# A minibinder against a MaoC-like protein

Our starting design is a 77-residue minibinder that rests helices 2 and 4 against a MaoC-like domain-containing protein from Chloroflexota. Every structure and outcome here is computed, and none is measured.

Target: MAAWADDVYVGKYLGRHEYVADAEMIARYIEATRDANPWYTGPSPLGGPVAPALLLHSEQYAFRLRDWYLPNLYGNLHIRQEWELFRAVPVGTRLWTHGMVVDRYVRKDRDVVVLEFCVFNGEDVMVARGRCHQSFLLDVPEGREVVGRDQGARRSARREEPADEPLEVLEPVRKVADLELCMAFSGPKRNYHNDPEEARKLGFPDVVVQGTLSTVFISEMLTNRFGLGWLAGGRMSLNLVNVLWGGEAVTARGVIRAVTPEGRRRRAHLDVWTEKDDGTKTIAGTASALLA

Starting binder: MKRRKYDIDDFIEFFDELAKEYDDPERALELAVGKFIKKGGSIDDAEEVEKLREFLEDKGLSEYFLFLFAFLAYSGR

This is the structural model for those sequences.
């Protein structure tokens, strides 16, 4: 085991870094997600343009990888992502992100590192808080595939029992994760999220679409339905349960299961997921947002 | 209300013990944070937050205040 793997411990501060959520950053997000919500470039309920809720969708990779990313690269998978969204972010806002290792544990054949991010604006107000759960194989079967192309299809064949009728079914968001989109989202450097040969080196049979891209599709769906109630009140907890392969289509779906009071407002509670055309879920989880 | 949980005074005690072991005060601070989180500690009120600020200032670690406030005062989300 590499010595620096033992130096990834609960409480480890990853530092901070600064952004300006400017028009150029927003334009890159729009291109890399194919989300052209008019609020991102024109008028919004805040007056001027507003940043997408998950502008910082892959914030874990802004921190120095040696500080938290374990040395075994073979077959590694992002398994869970969580966000709380407190304030909408006008385009042009200065942001600071602080990161920390908040948990580390072993489950089955994987070592898991959990990072938490706290995002602040220039008035020292927390605008978002997120967690990333990244897993790493304990044993490396070098030269062998560690995740099969059809593995998710077998798992999804076990159907869940139907739930009660939902209060509302959301308008879905469908995307095709072609290699051009994968490169726009996870490039410009070649890696296992955008280059088949790089994926094979790490034990995957094909390009692994970066899991945070699908979380953005869920956020797009929730922004379309809830607007500011998502941007400034949204919460989500997502499990990445099957790999989306390069070139596949994926659809974000959601249903409102319950509405509860929250002070003078109401909160919608949702089941949310992403699925392939054959019904295989790639993400499953929950979300909530404030109603108007 | 008094809670039988780990509070700001326990956090400071964790730091003081770890600082005997580690030359780097930033490392000792991080390990104290980790221990505090693992034990379910929390910083619950303005008095404890002010004590955290004063403690960090005394140790020359004031730049960590916003970070620790964010992670320790809101850790029970």

Helix 2 follows the target loop from Y9 to Y13. Helix 4 lies across target strands carrying H98, M100, C118 and F120, while the binder's tail reaches target E116 and R129. Each variant makes replacements in the working design, meaning the best binder so far.

## Both helices and the tail

We begin with R27M+Y64F+A70F. R27 forms a salt bridge with target D7 and a hydrogen bond with Y9, Y64 touches target Y13, and A70 sits against target C118 and F120. What this variant does to predicted binding is reduce it sharply. No reliable pose emerges, perhaps because phenylalanine overfills the alanine's space.

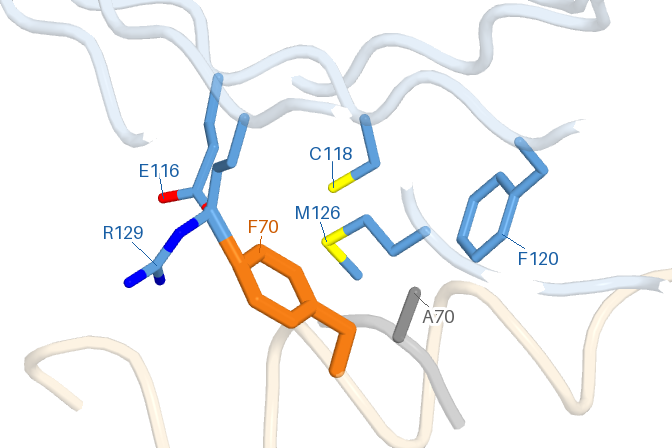
A70F near target C118, F120 and M126, with the old side chain gray, the new one orange and target residues blue. Each close-up shows one of several predicted models, with close polar atoms joined by dashes; the text counts only contacts that most of the models share.

Next comes F67L+Y74Q+R77H. F67 covers target Y13, H98 and M100, Y74 grazes target R129, and R77 pairs with target E116. With this variant, binding is expected to decrease. Its placement is uncertain, but losing either the broad ring or the salt bridge could matter.

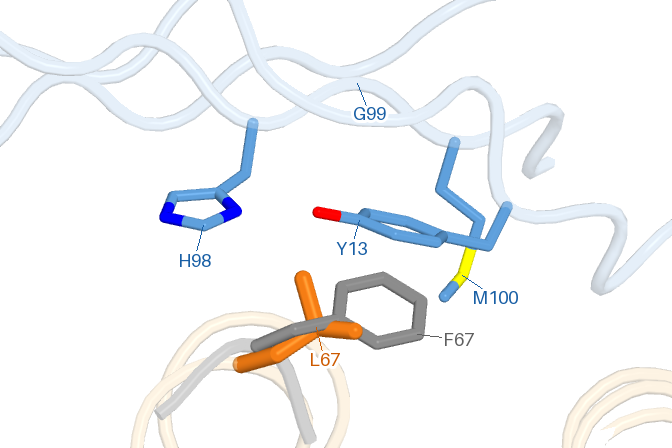
F67L beside target Y13, H98 and M100.

Now take E30S+F71L+S75R. E30 lies along the target loop, hydrogen bonding to Y9 and the Y13 backbone. F71 spreads over target H98 through M100, V102, E116 and C118, and S75 has no steady partner. These replacements greatly enhance predicted affinity, and all three enter the working design.

S30 now hydrogen bonds to the backbone of target G11, L71 touches target M100 and E116, and R75 forms a salt bridge with E116. V33 loses target G11, but L66 gains target D124, and F67 gains target G99 and C118. Smaller side chains may let the helices settle while arginine supplies a complementary charge, though we cannot credit any replacement alone.

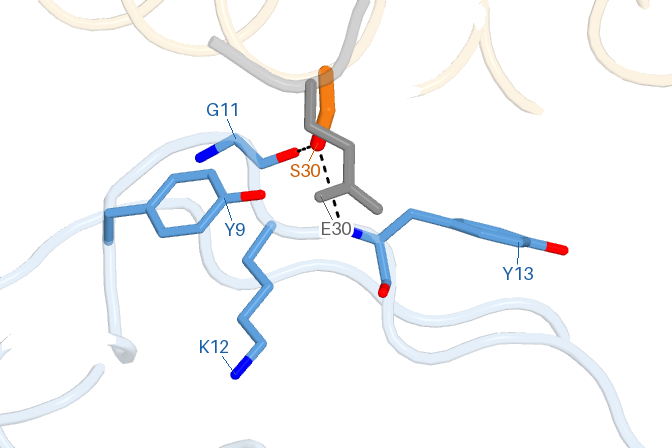
E30S beside target Y9, G11, K12 and Y13.

## Around the hydrophobic patch

In K38R+D58E+L66I, the old K38 touches target V10, D58 makes no lasting contact, and L66 meets target F120 and D124. The calculation suggests poorer binding. R38 and I66 keep those partners, but A70 loses target C118. Isoleucine branches next to the backbone and might shift helix 4.

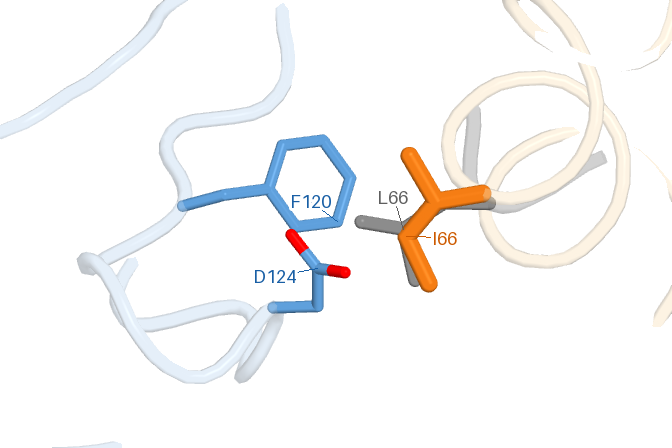
L66I beside target F120 and D124.

Consider L31V+G34S+A70V. L31 rests on target Y9, and G34 brushes target V10 and G11. A70 nestles against target C118, F120 and M126, its backbone hydrogen bonding to R129. The effect on modelled binding is a large reduction. We have no dependable pose, but added bulk at 34 or 70 could hold the helices off the surface.

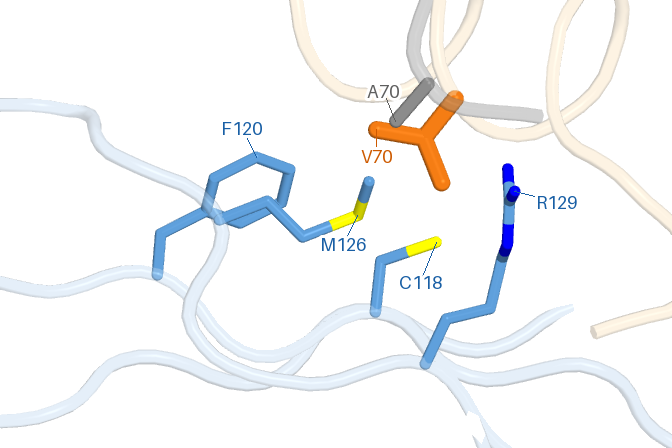
A70V laid onto the earlier design's pose, near target C118, F120, M126 and R129.

With V33L+K38L+L68W, we replace V33 against target M100, K38 against target V10, and L68, which only skims M100. Binding is expected to fall far below the working design's. L33 and L38 keep their partners, while W68 finds none. S30 gains contact with target Y9, but R27 loses its hydrogen bond there and A70 loses target C118. These modest shifts do not explain so large a drop.

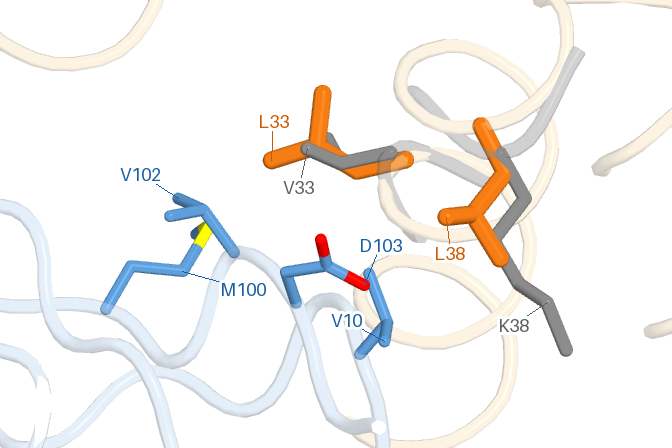
K38L and V33L near target V10, M100 and V102.

## The strand face and the neighboring loop

Now for F67N+A70Y+L71R. F67 spans target Y13 and the strands, A70 faces target C118, F120 and M126, and L71 meets target M100 and E116. These replacements greatly reduce predicted affinity. No clear pose results, and polar or bulky groups probably suit this largely hydrophobic face badly.

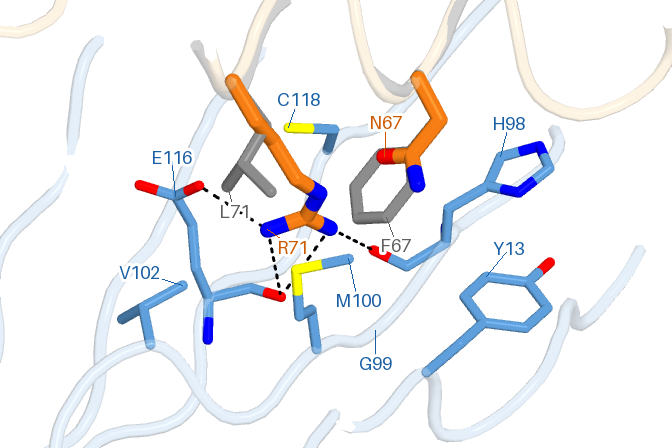
L71R and F67N near target Y13, H98, M100 and E116.

In R27V+G34Y+L66V, the old R27 hydrogen bonds to target Y9, G34 lightly meets target V10 and G11, and L66 touches target F120 and D124. Modelling suggests much poorer binding, with no settled placement. As with serine earlier, a side chain at 34 may crowd the loop, although the other replacements could be responsible.

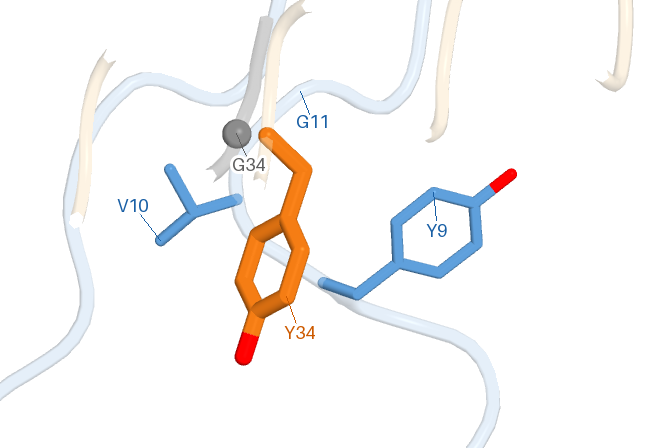
G34Y beside target Y9, V10 and G11.

Then we have S30A+F67I+A70P. S30 bonds to the backbone of target G11, while F67 and A70 both reach target C118. What this does to computed binding is weaken it severely. The pose is unresolved, but alanine lacks serine's hydroxyl, isoleucine lacks the ring, and proline can distort a helix.

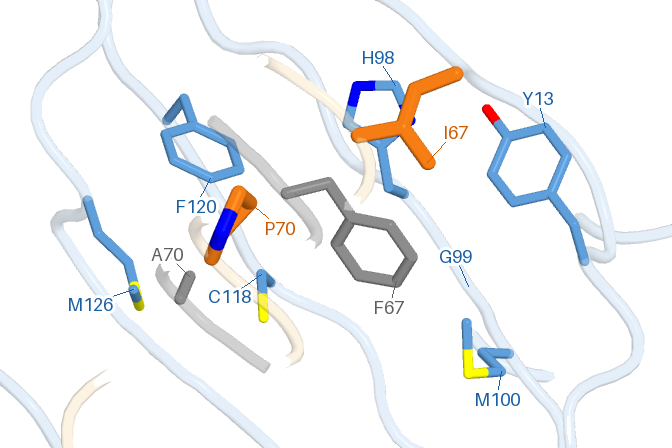
F67I and A70P near target Y13, M100, C118 and F120.

S30A+L66I+L68T changes that same serine, along with L66 at target F120 and D124, and L68 at the fringe of target M100. Binding is expected to decrease steeply, and we get no trustworthy pose. The missing hydroxyl may matter, as may putting isoleucine and threonine, both poorer helix formers than leucine, into helix 4.

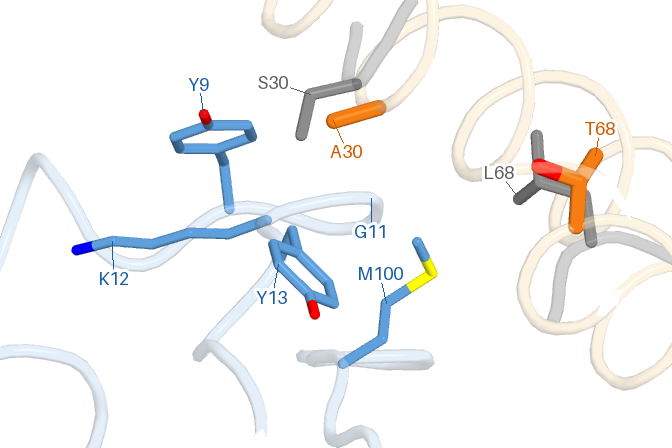
S30A and L68T near target G11, Y13 and M100.

## Around the target's Y9 and Y13

Look at R27K+F67L+L71V. R27 leans on and hydrogen bonds to target Y9, F67 bridges target Y13 and the strands, and L71 touches target M100 and E116. The replacements lower predicted affinity. K27 stays on Y9 and pairs with target D7, while S30 and V33 gain loop contacts. However, L67 loses target G99, V71 loses target E116, and A70 loses target F120. Thinner packing on the strands plausibly outweighs the gains.

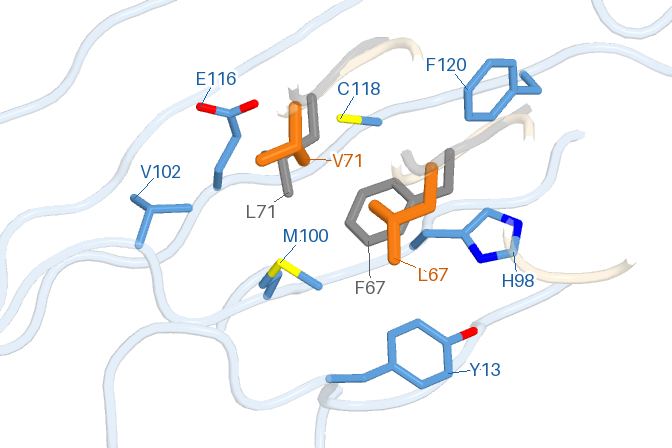
F67L and L71V near target H98, M100, E116 and C118.

In R27K+V33T+Y74N, we again replace the arginine at target Y9, together with V33 at target M100 and Y74, which has no steady partner. The calculation suggests better binding, and this becomes the working design. K27 rests on Y9 without the hydrogen bond, T33 keeps M100, and N74 remains unengaged. The contacts offer no clear reason for the gain.

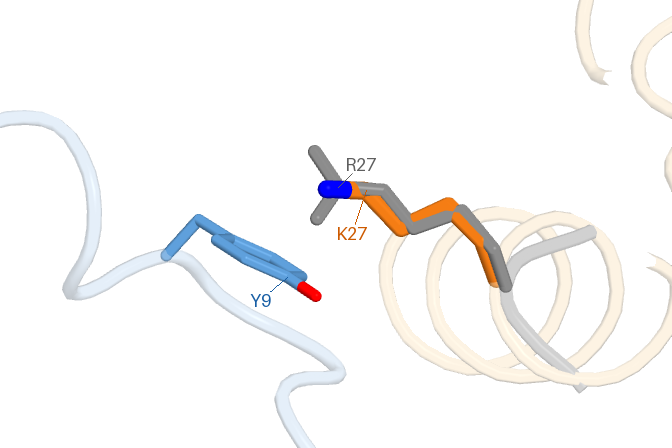
R27K beside target Y9.

Next is Y64F+F65D+L66I. Y64 touches target Y13, F65 makes no lasting target contact, and L66 meets target F120 and D124. The effect on predicted binding is a reduction. F64 and I66 keep their partners and D65 has none, but S30 loses a hydrogen bond that the working design makes to the target's Y13 backbone. Aspartate or isoleucine may unsettle helix 4.

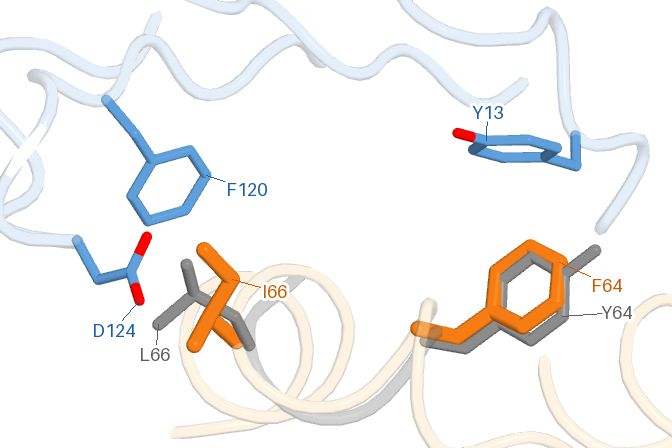
L66I and Y64F near target Y13, F120 and D124.

In L31I+F67Y+R77S, the old L31 touches target Y9, F67 covers target Y13 and the strands, and R77 now pairs with target E84, near the like-charged R129. Binding is expected to drop greatly. Without a credible pose, we can only suspect a buried hydroxyl at 67 or the missing salt bridge.

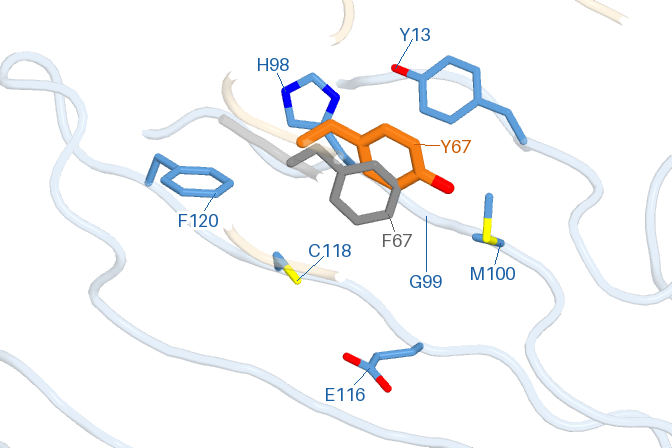
F67Y near target Y13, H98, M100 and C118.

## The whole interface

The best design carries R27K+E30S+V33T+F71L+Y74N+S75R. Its interface is confidently modelled, and its predicted binding is far better than the starting design's.

Final binder: MKRRKYDIDDFIEFFDELAKEYDDPEKALSLATGKFIKKGGSIDDAEEVEKLREFLEDKGLSEYFLFLFALLANRGR

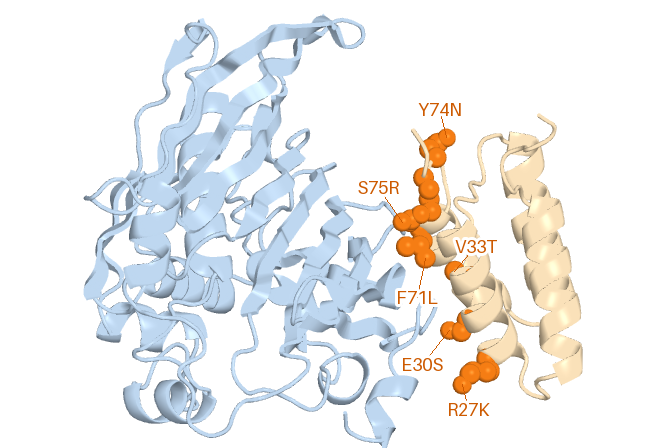
The final complex, with the target pale blue, the binder pale orange and side chains that differ from the start as orange spheres.

So what does this target want? On its strand face, the predictions favor closely fitted hydrophobic side chains from helix 4: phenylalanine at 67, a small alanine at 70, and leucines at 66 and 71. Along its loop, they favor a serine at binder position 30 that bonds to the backbone, glycine at 34, and K27, L31, K38 and Y64 covering target Y9, V10 and Y13. In the tail, they favor arginines at 75 and 77, opposite target E116 and E84.

They disfavor variants that enlarge 34 or 70, replace F67, or put isoleucine or valine at 66. Because replacements always come in groups here, each of these preferences remains an inference.